Client: How does a binder grip a surface where greasy helical patches lie among acidic side chains? My target is gas vesicle protein K from Haloferacales, possibly a single domain of it, and my binder is a 78-residue minibinder.

Target: MEPELRGELEMAADELVTELVDLGLAETGQGPPSTEYILGMMEVILYGMIDDQLSESEMMVLDGDQVVREVRQIVYRREDDVRTELNQHDGGSINDTTTKIFDS

Starting binder: SSIYQRLFRFIYFEIRRLKRQGFSEEEIEEIVIEKVREEIEEILEELGEDDDEDLEELVEALLNQFFEPIRYLVKRIR

Here is the predicted structure of the unmutated complex.
């Protein structure tokens, strides 16, 4: 992946930690989201940014496995930040059972 | 982790498809919510959770996690 594109994805991921945790916490009656929920949202937003910068023909010649690995690296480097942000807001969640079904 | 990744990728591609077809944001939210409901039902069937008498309640509880994310992604994805 181009270094400039990677740099933009890294910056976006940094900005998204707080933004997506705040979004997930705003859901009424669902309780705090899991770390994996937030990382999943971040991952697809980064795919959208790549898609916005590349033409369809550029996307077709791209090594898709490498892009997925690089995006996942970027996303999972923020796992501890997301977990820390969520833990600062831990309070009486009732959503653990449904979240566990999807986290398995 | 893969189930949330599966659902959010499904949401992303549906939003992108519907935007390219010219649907309004409100129409996209409604359509995508129903398609996510169907996808959740399919996932629960794959997991063997589809024979519970409370299946509809479980589907709604899981679907509720995605209302605000869908609204957010519809506005953010170009």
């Amino acid at each position: 992946m181009e270094p400039e594109l990677r740099g933009e994805l890294e910056m976006a991921a940094d900005e998204l930690v707080t933004e997506l945790v705040d979004l997930g916490l705003a859901e009424t009656g669902q309780g705090p989201p899991s770390t994996e929920y937030i990382l999943g949202m971040m991952e697809v937003i980064l795919y959208g940014m790549i898609d916005d910068q590349l033409s369809e023909s550029e996307m077709m010649v791209l090594d898709g496995d490498q892009v997925v690995r690089e995006v996942r690296q970027i996303v999972y480097r923020r796992e501890d930040d997301v977990r820390t942000e969520l833990n600062q807001h831990d309070g009486g969640s009732i959503n653990d059972t449904t979240t566990k079904i999807f986290d398995s | 982790s893969s189930i949330y990744q599966r659902l959010f990728r499904f949401i992303y591609f549906e939003i992108r498809r519907l935007k390219r077809q010219g649907f309004s944001e409100e129409e996209i939210e409604e359509i995508v919510i129903e398609k996510v409901r169907e996808e959740i039902e399919e996932i629960l069937e794959e997991l063997g959770e589809d024979d519970d008498e409370d299946l509809e309640e479980l589907v709604e509880a899981l679907l509720n996690q995605f209302f605000e994310p869908i609204r957010y992604l519809v506005k953010r994805i170009r």

Consultant: It has to cover the nonpolar patches while leaving the acids either water or a polar partner. Every structure here is computed, and every verdict on binding comes from a prediction about the interface, with nothing measured.

At the start, binder helices 1 and 3 lie across target Y37, M41, V44 and I45, while all three helices gather around target F102. We'll call the best design so far the baseline.

Client: Do Q5->M, Y12->H and L62->F together reduce the binder's affinity?

Consultant: No, predicted affinity seems steady. M5 trades hydrogen bonds to target E43 and R72 for contact with target L39, G40 and Y76. H12 still touches target V44 but loses the bond to D51, and F62 meets target I101 instead of F102. New packing may offset lost polar contacts. The baseline stays.

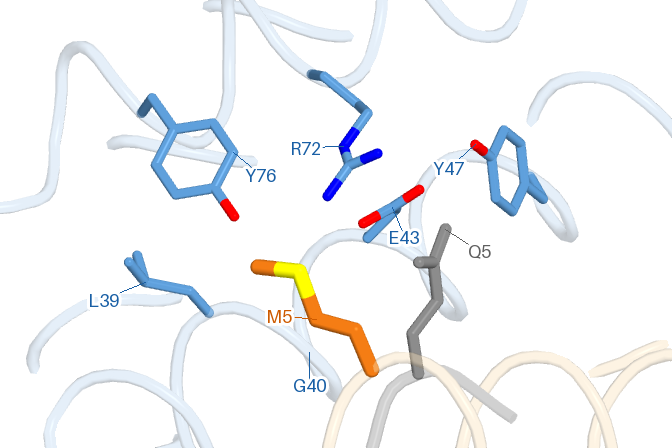
Q5->M near target E43, R72 and Y76, with the old side chain gray, the new one orange and target residues blue. Here and below, any dashes link polar atoms that lie close in one sampled model; only those that persist from model to model count as bonds in the text.

Client: Should F8->G with Q65->L be avoided?

Consultant: Yes, predicted binding drops. In the baseline, F8 covers target Y37, G40, M41 and V44, while Q65 hydrogen-bonds to target Y37 and T98. This design can't be placed reliably, so I can only infer that losing the ring, the polar amide or both is costly.

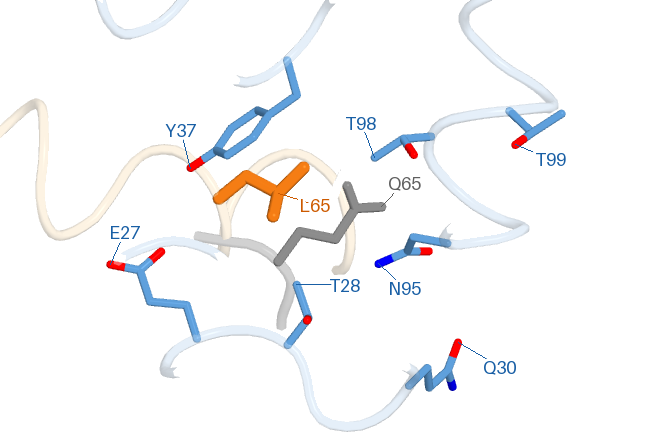
Q65->L beside target Q30, Y37 and T98.

Client: Rank F8->H with L62->F against the baseline: which binds more strongly?

Consultant: Neither; they look equivalent in the prediction. H8 keeps target G40 and V44 but leaves Y37 and M41, while F62 adds target I101. The binder shifts, gaining a salt bridge from R9 to target D65 and losing one from R16 to target D51. The changes may cancel, and neither mutation is kept.

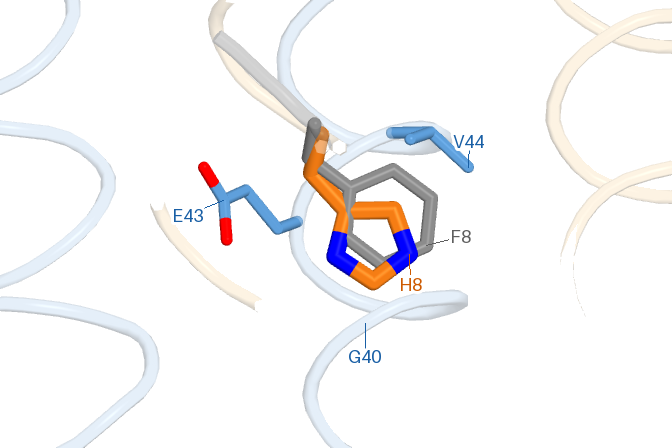
F8->H near target G40, E43 and V44, with the old binder laid onto the new pose.

Client: Is the design with I3->P, L47->M and E68->S worth synthesizing for tighter binding?

Consultant: Likely yes; predicted binding improves, making this the baseline. On helix 2, L47 only grazed target I101, whereas M47 rests against I101 and F102. P3 retains target F102. S68 stays beside target E27, perhaps relieving repulsion between two acids. The mutations came together, so none gets individual credit.

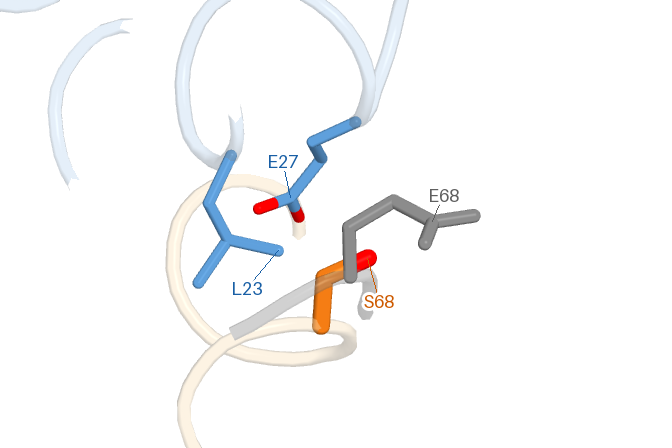
E68->S beside target L23 and E27.

Client: Does L58->A with L62->F reduce affinity?

Consultant: Yes, computed affinity decreases. Between them, these helix 3 leucines cover target T98, T99, I101 and F102. Alanine may leave a gap that a rigid ring nearby cannot fill, though there is no dependable structure to check.

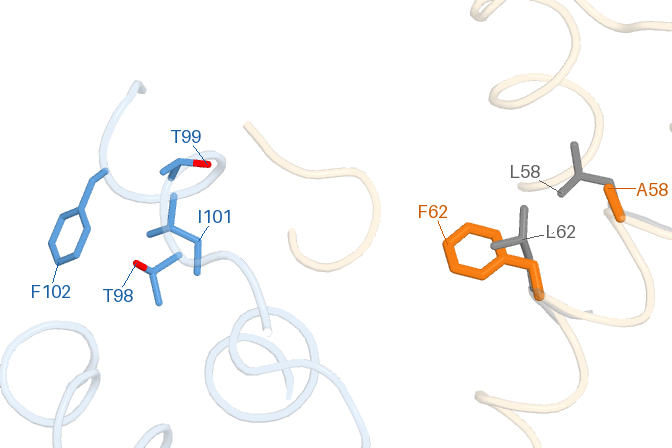
L58->A and L62->F near target T98, T99, I101 and F102.

Client: Should I avoid Q5->R?

Consultant: Not necessarily; it's predicted to be neutral. The hydrogen bond to target E43 becomes a salt bridge, and R5 also bonds to target Y76. However, it approaches the target's positive R72, which may cancel the benefit. The baseline keeps Q5.

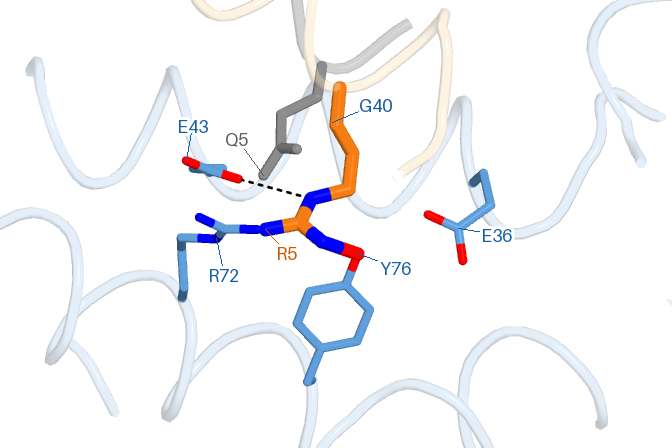
Q5->R among target E43, R72 and Y76.

Client: Which binds more strongly, the baseline or F8->V with P69->W?

Consultant: The baseline, by prediction. Binder F8 and P69 both touch target Y37 and M41, from different helices. Valine probably covers less of that patch, and tryptophan may crowd it. With the new arrangement uncertain, either could be responsible.

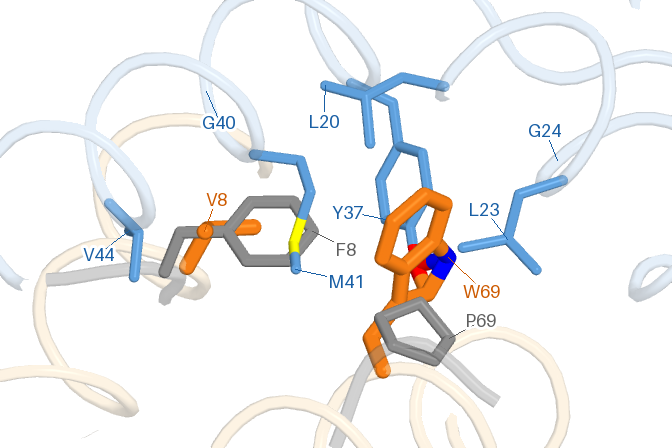
F8->V and P69->W around target Y37, G40 and M41.

Client: Is Q5->N with Y72->R worth making?

Consultant: No, it's expected to bind far worse. Binder Y72 lays its ring against target L23, M41 and I45 and hydrogen-bonds to target E19. Arginine could suit that acid, but would bring charge into a greasy patch. The shorter N5 might also miss target E43. Both explanations are inferences, lacking a trustworthy model.

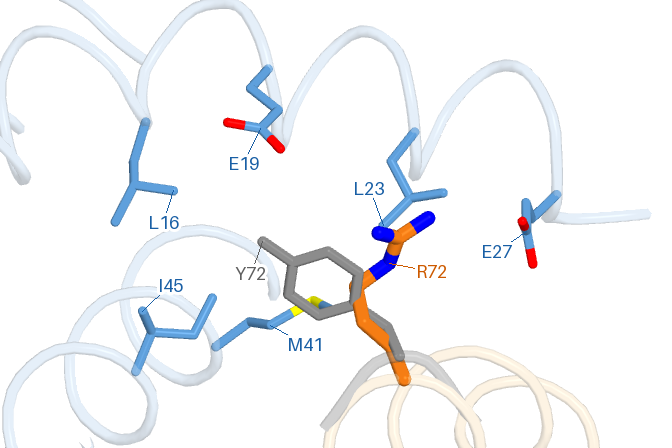
Y72->R near target E19, L23, M41 and I45.

Client: Do S2->V and I43->P weaken binding?

Consultant: Yes, predicted affinity falls. Binder S2, in a loop, only brushes target E36, while I43 sits within helix 2 against target F102. The new placement is unclear, but proline lacks the backbone hydrogen a helix needs and could distort this one.

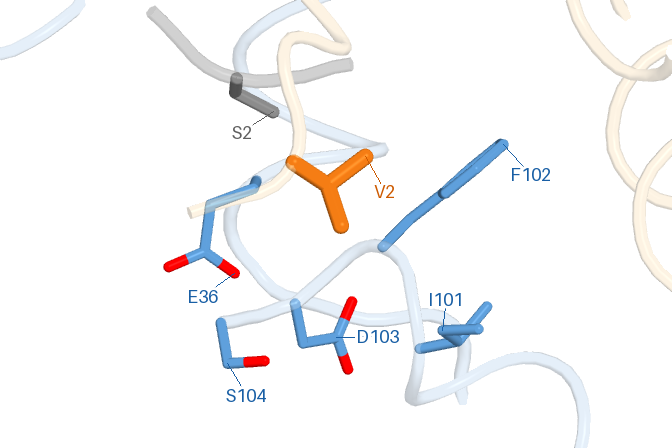
S2->V near target E36 and D103, with the variant laid onto the earlier design's pose.

Client: Should Q5->K with F66->I be avoided?

Consultant: Yes, modelled binding drops, and the contacts don't explain why. Lysine could plausibly replace Q5's bond to target E43, and binder F66 has no consistent target contact in this baseline. Its ring might support the binder's core, but the new structure is too uncertain to tell.

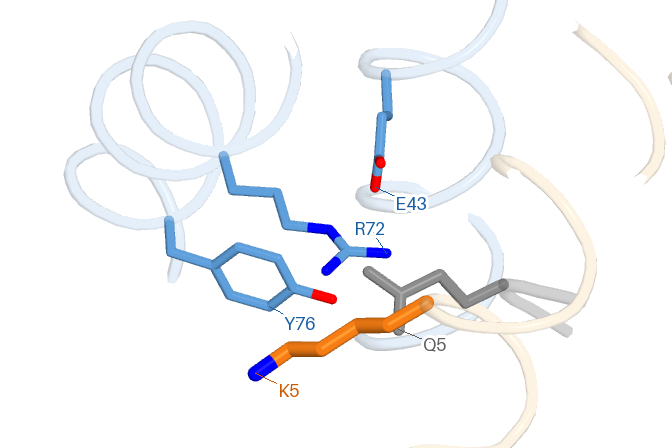
Q5->K beside target E43, R72 and Y76.

Client: How does Y4->R with I77->L rank against the baseline?

Consultant: They look equivalent in predicted strength. R4 preserves tyrosine's contacts with target E36, Y37 and F102, adding backbone hydrogen bonds and a salt bridge to target D103. L77 reaches target V44. Meanwhile, binder E49 and L62 leave target I101. New contacts need not bring a net gain, and the baseline stands.

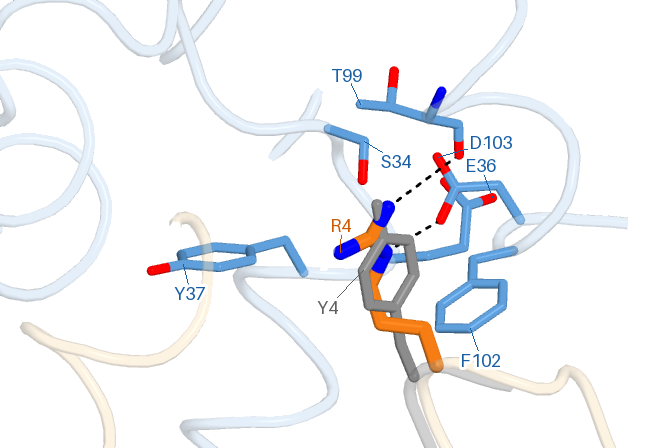
Y4->R near target Y37, T99, F102 and D103.

Client: Is P69->S worth synthesizing?

Consultant: Very likely; predicted binding is far better, and it becomes the baseline. Proline rested against target Y37 and M41. Serine keeps the M41 contact and hydrogen-bonds to Y37. Binder F66 now meets target Y37, and L73 meets target M41 and I45, although Y12 loses its bond to target D51. Besides supplying a hydroxyl, the mutation may let helix 3 settle more closely.

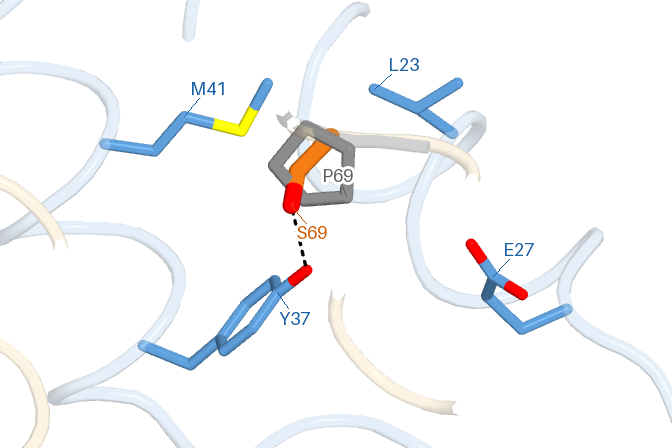
P69->S beside target Y37 and M41.

Client: Do F8->L, F67->Y and R76->I reduce affinity?

Consultant: Yes, computed affinity falls sharply. L8 no longer reaches target V44. I76 keeps target I45 but forfeits the salt bridge to target E19, which also loses its hydrogen bond from binder Y72. Position 67 makes no lasting target contact either way. Both thinner packing and an abandoned acid could contribute.

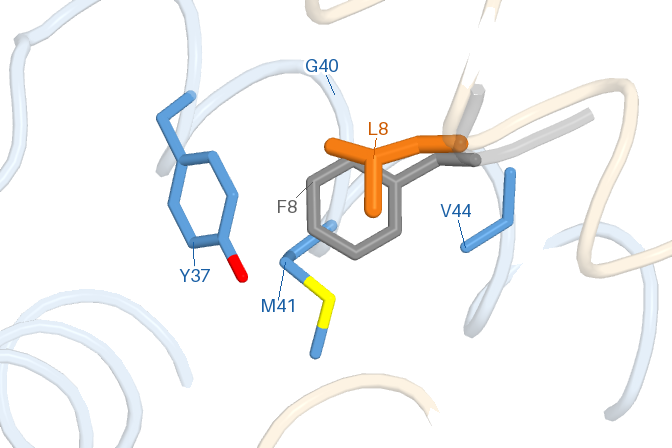
F8->L against target Y37, G40, M41 and V44.

Client: Should I steer clear of Q5->R with E41->R?

Consultant: No, the pair boosts predicted binding and joins the baseline. Q5, here bonded to target Y76, gives way to an arginine that salt-bridges target E43 and lies along target R72 despite their like charges. Binder M47 regains target F102. Position 41 has no steady contact, though reversing its charge may suit this acidic target. Q5->R alone was neutral on an earlier baseline, so either R41 or the changed setting could matter.

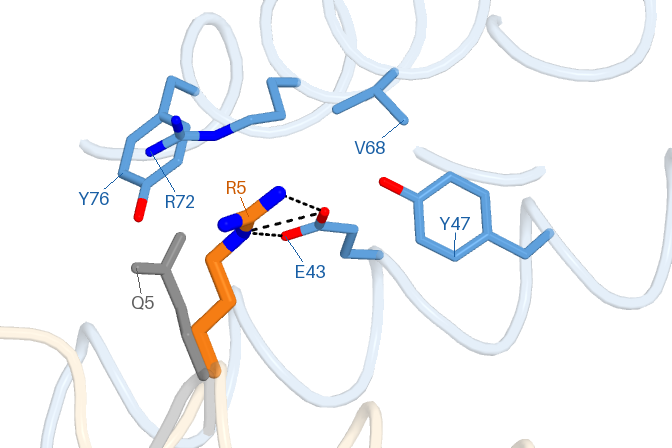
Q5->R near target E43, Y47, R72 and Y76.

Client: Rank M47->L against the baseline.

Consultant: Neither is predicted to be stronger. Methionine touches target I101 and F102, while leucine merely skims I101. That extra reach appears dispensable here, which cautions against crediting it for the earlier gain. M47 stays.

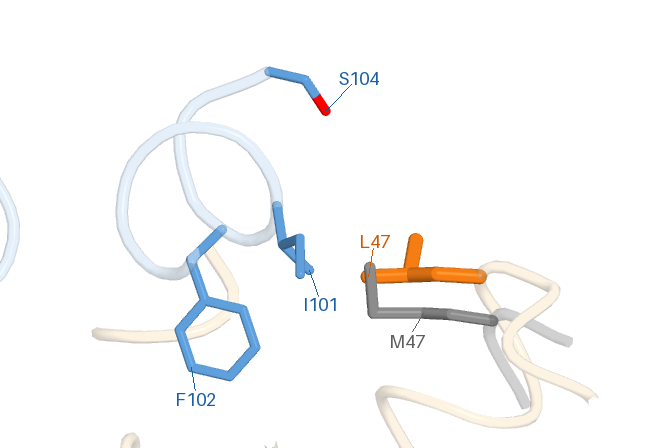
M47->L beside target I101 and F102.

Client: Would R9->Y with R16->K be worth making for tighter binding?

Consultant: Likely yes; it's predicted to bind better and is the new baseline. R9 hardly reached target E43, V44 and Y47, whereas Y9 lies against them and hydrogen-bonds to E43. Binder F13 also meets target Y47, and K16 moves the salt bridge from target D51 to D52. Tyrosine's ring and hydroxyl seem suited to this mixed patch, though its effect isn't isolated.

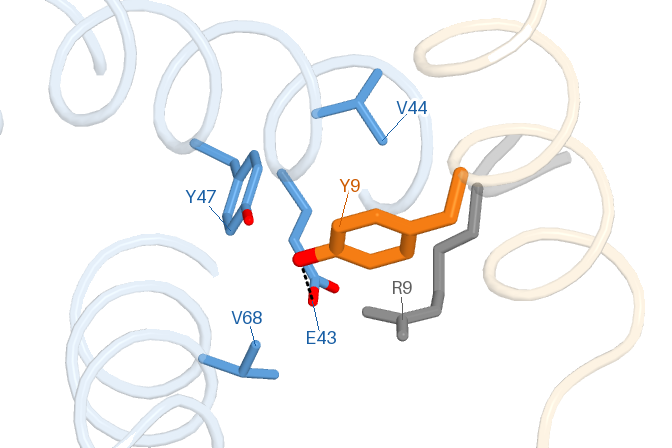
R9->Y near target E43, V44 and Y47.

Client: Does I40->L with F66->M lower affinity?

Consultant: No, modelled affinity holds steady. L40 touches target F102 more fully than isoleucine did, and M66 takes over the ring's contact with target Y37, while binder Y12 leaves target V44. These hydrophobic swaps seem tolerated, but aren't carried forward.

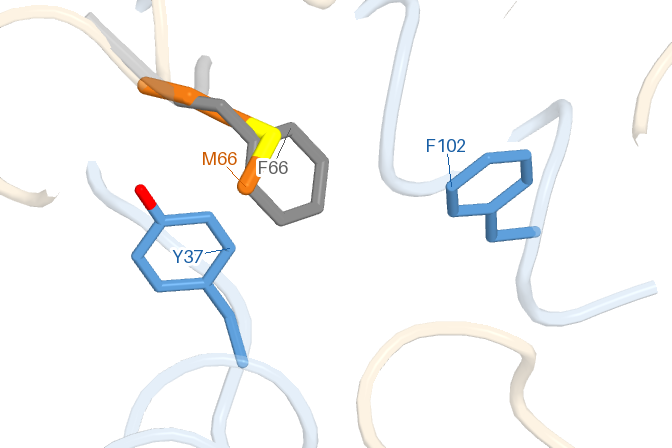
F66->M near target Y37 and F102.

Client: Should S2->Y be avoided?

Consultant: Not necessarily; the prediction is neutral. Neither side chain engages the target consistently from this loop, so the ring probably has little to do. Binder M47 slips off target F102 without apparent cost. The baseline is unchanged.

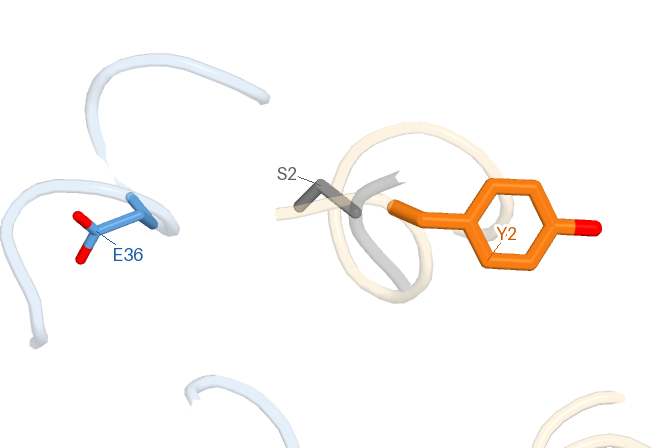
S2->Y with target E36.

Client: Which is stronger, the baseline or K16->R with L58->H?

Consultant: Their predicted binding looks equivalent, so the baseline stays. R16 returns the salt bridge from target D52 to D51, and H58 maintains leucine's contact with target I101. Either positive residue seems adequate at 16, hinting that Y9 mattered more in the earlier pair.

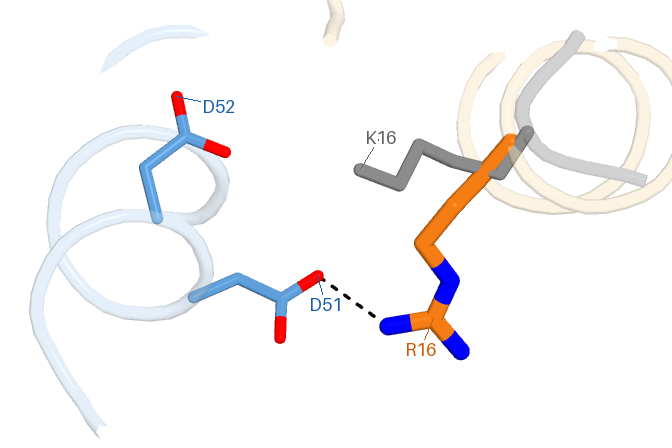
K16->R beside target D51 and D52.

Client: Which design comes out best overall?

Consultant: The one carrying I3->P, Q5->R, R9->Y, R16->K, E41->R, L47->M, E68->S and P69->S. It is predicted to bind far better than the start, with a confidently modelled interface.

Its sequence: SSPYRRLFYFIYFEIKRLKRQGFSEEEIEEIVIEKVREEIREILEEMGEDDDEDLEELVEALLNQFFSSIRYLVKRIR

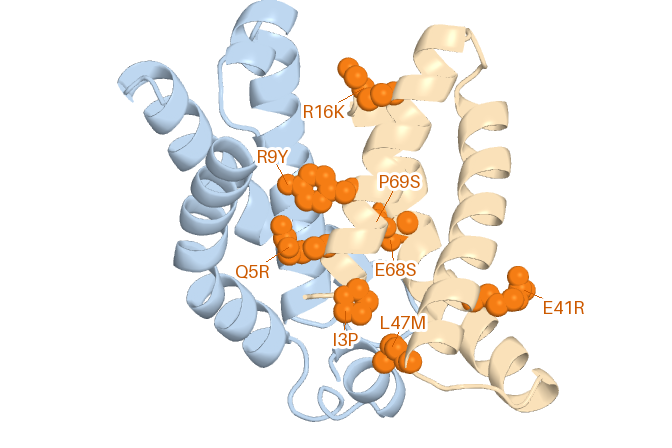
The final complex, with the target pale blue, the binder pale orange and side chains that differ from the start as orange spheres.

Client: So what does this target want from a binder?

Consultant: The predictions favor a covered hydrophobic center with polar partners around it. Binder F8 spans target Y37, G40, M41 and V44, while Y72 covers target L20, L23 and M41 and bonds to target E19. At binder position 69, they favor a small hydrogen-bonding serine over proline, the clearest gain from a single mutation.

Along helix 1, the favored combination is R5 and Y9 at target E43, with lysine or arginine at 16 facing target D51 or D52. On helix 3, it has neutral S68 beside target E27. Binder positions 3, 4, 7, 44, 47, 58 and 62 enclose target I101 and F102 with largely nonpolar side chains, and several tolerate substitution.

The predictions discourage glycine or aliphatic replacements at 8, where aromatic histidine is tolerated. They also caution against arginine at 72, tryptophan at 69, alanine at 58, proline inside helix 2 and losing the charge at 76. Each of those warnings comes from a design with several mutations, so the individual blame remains an inference.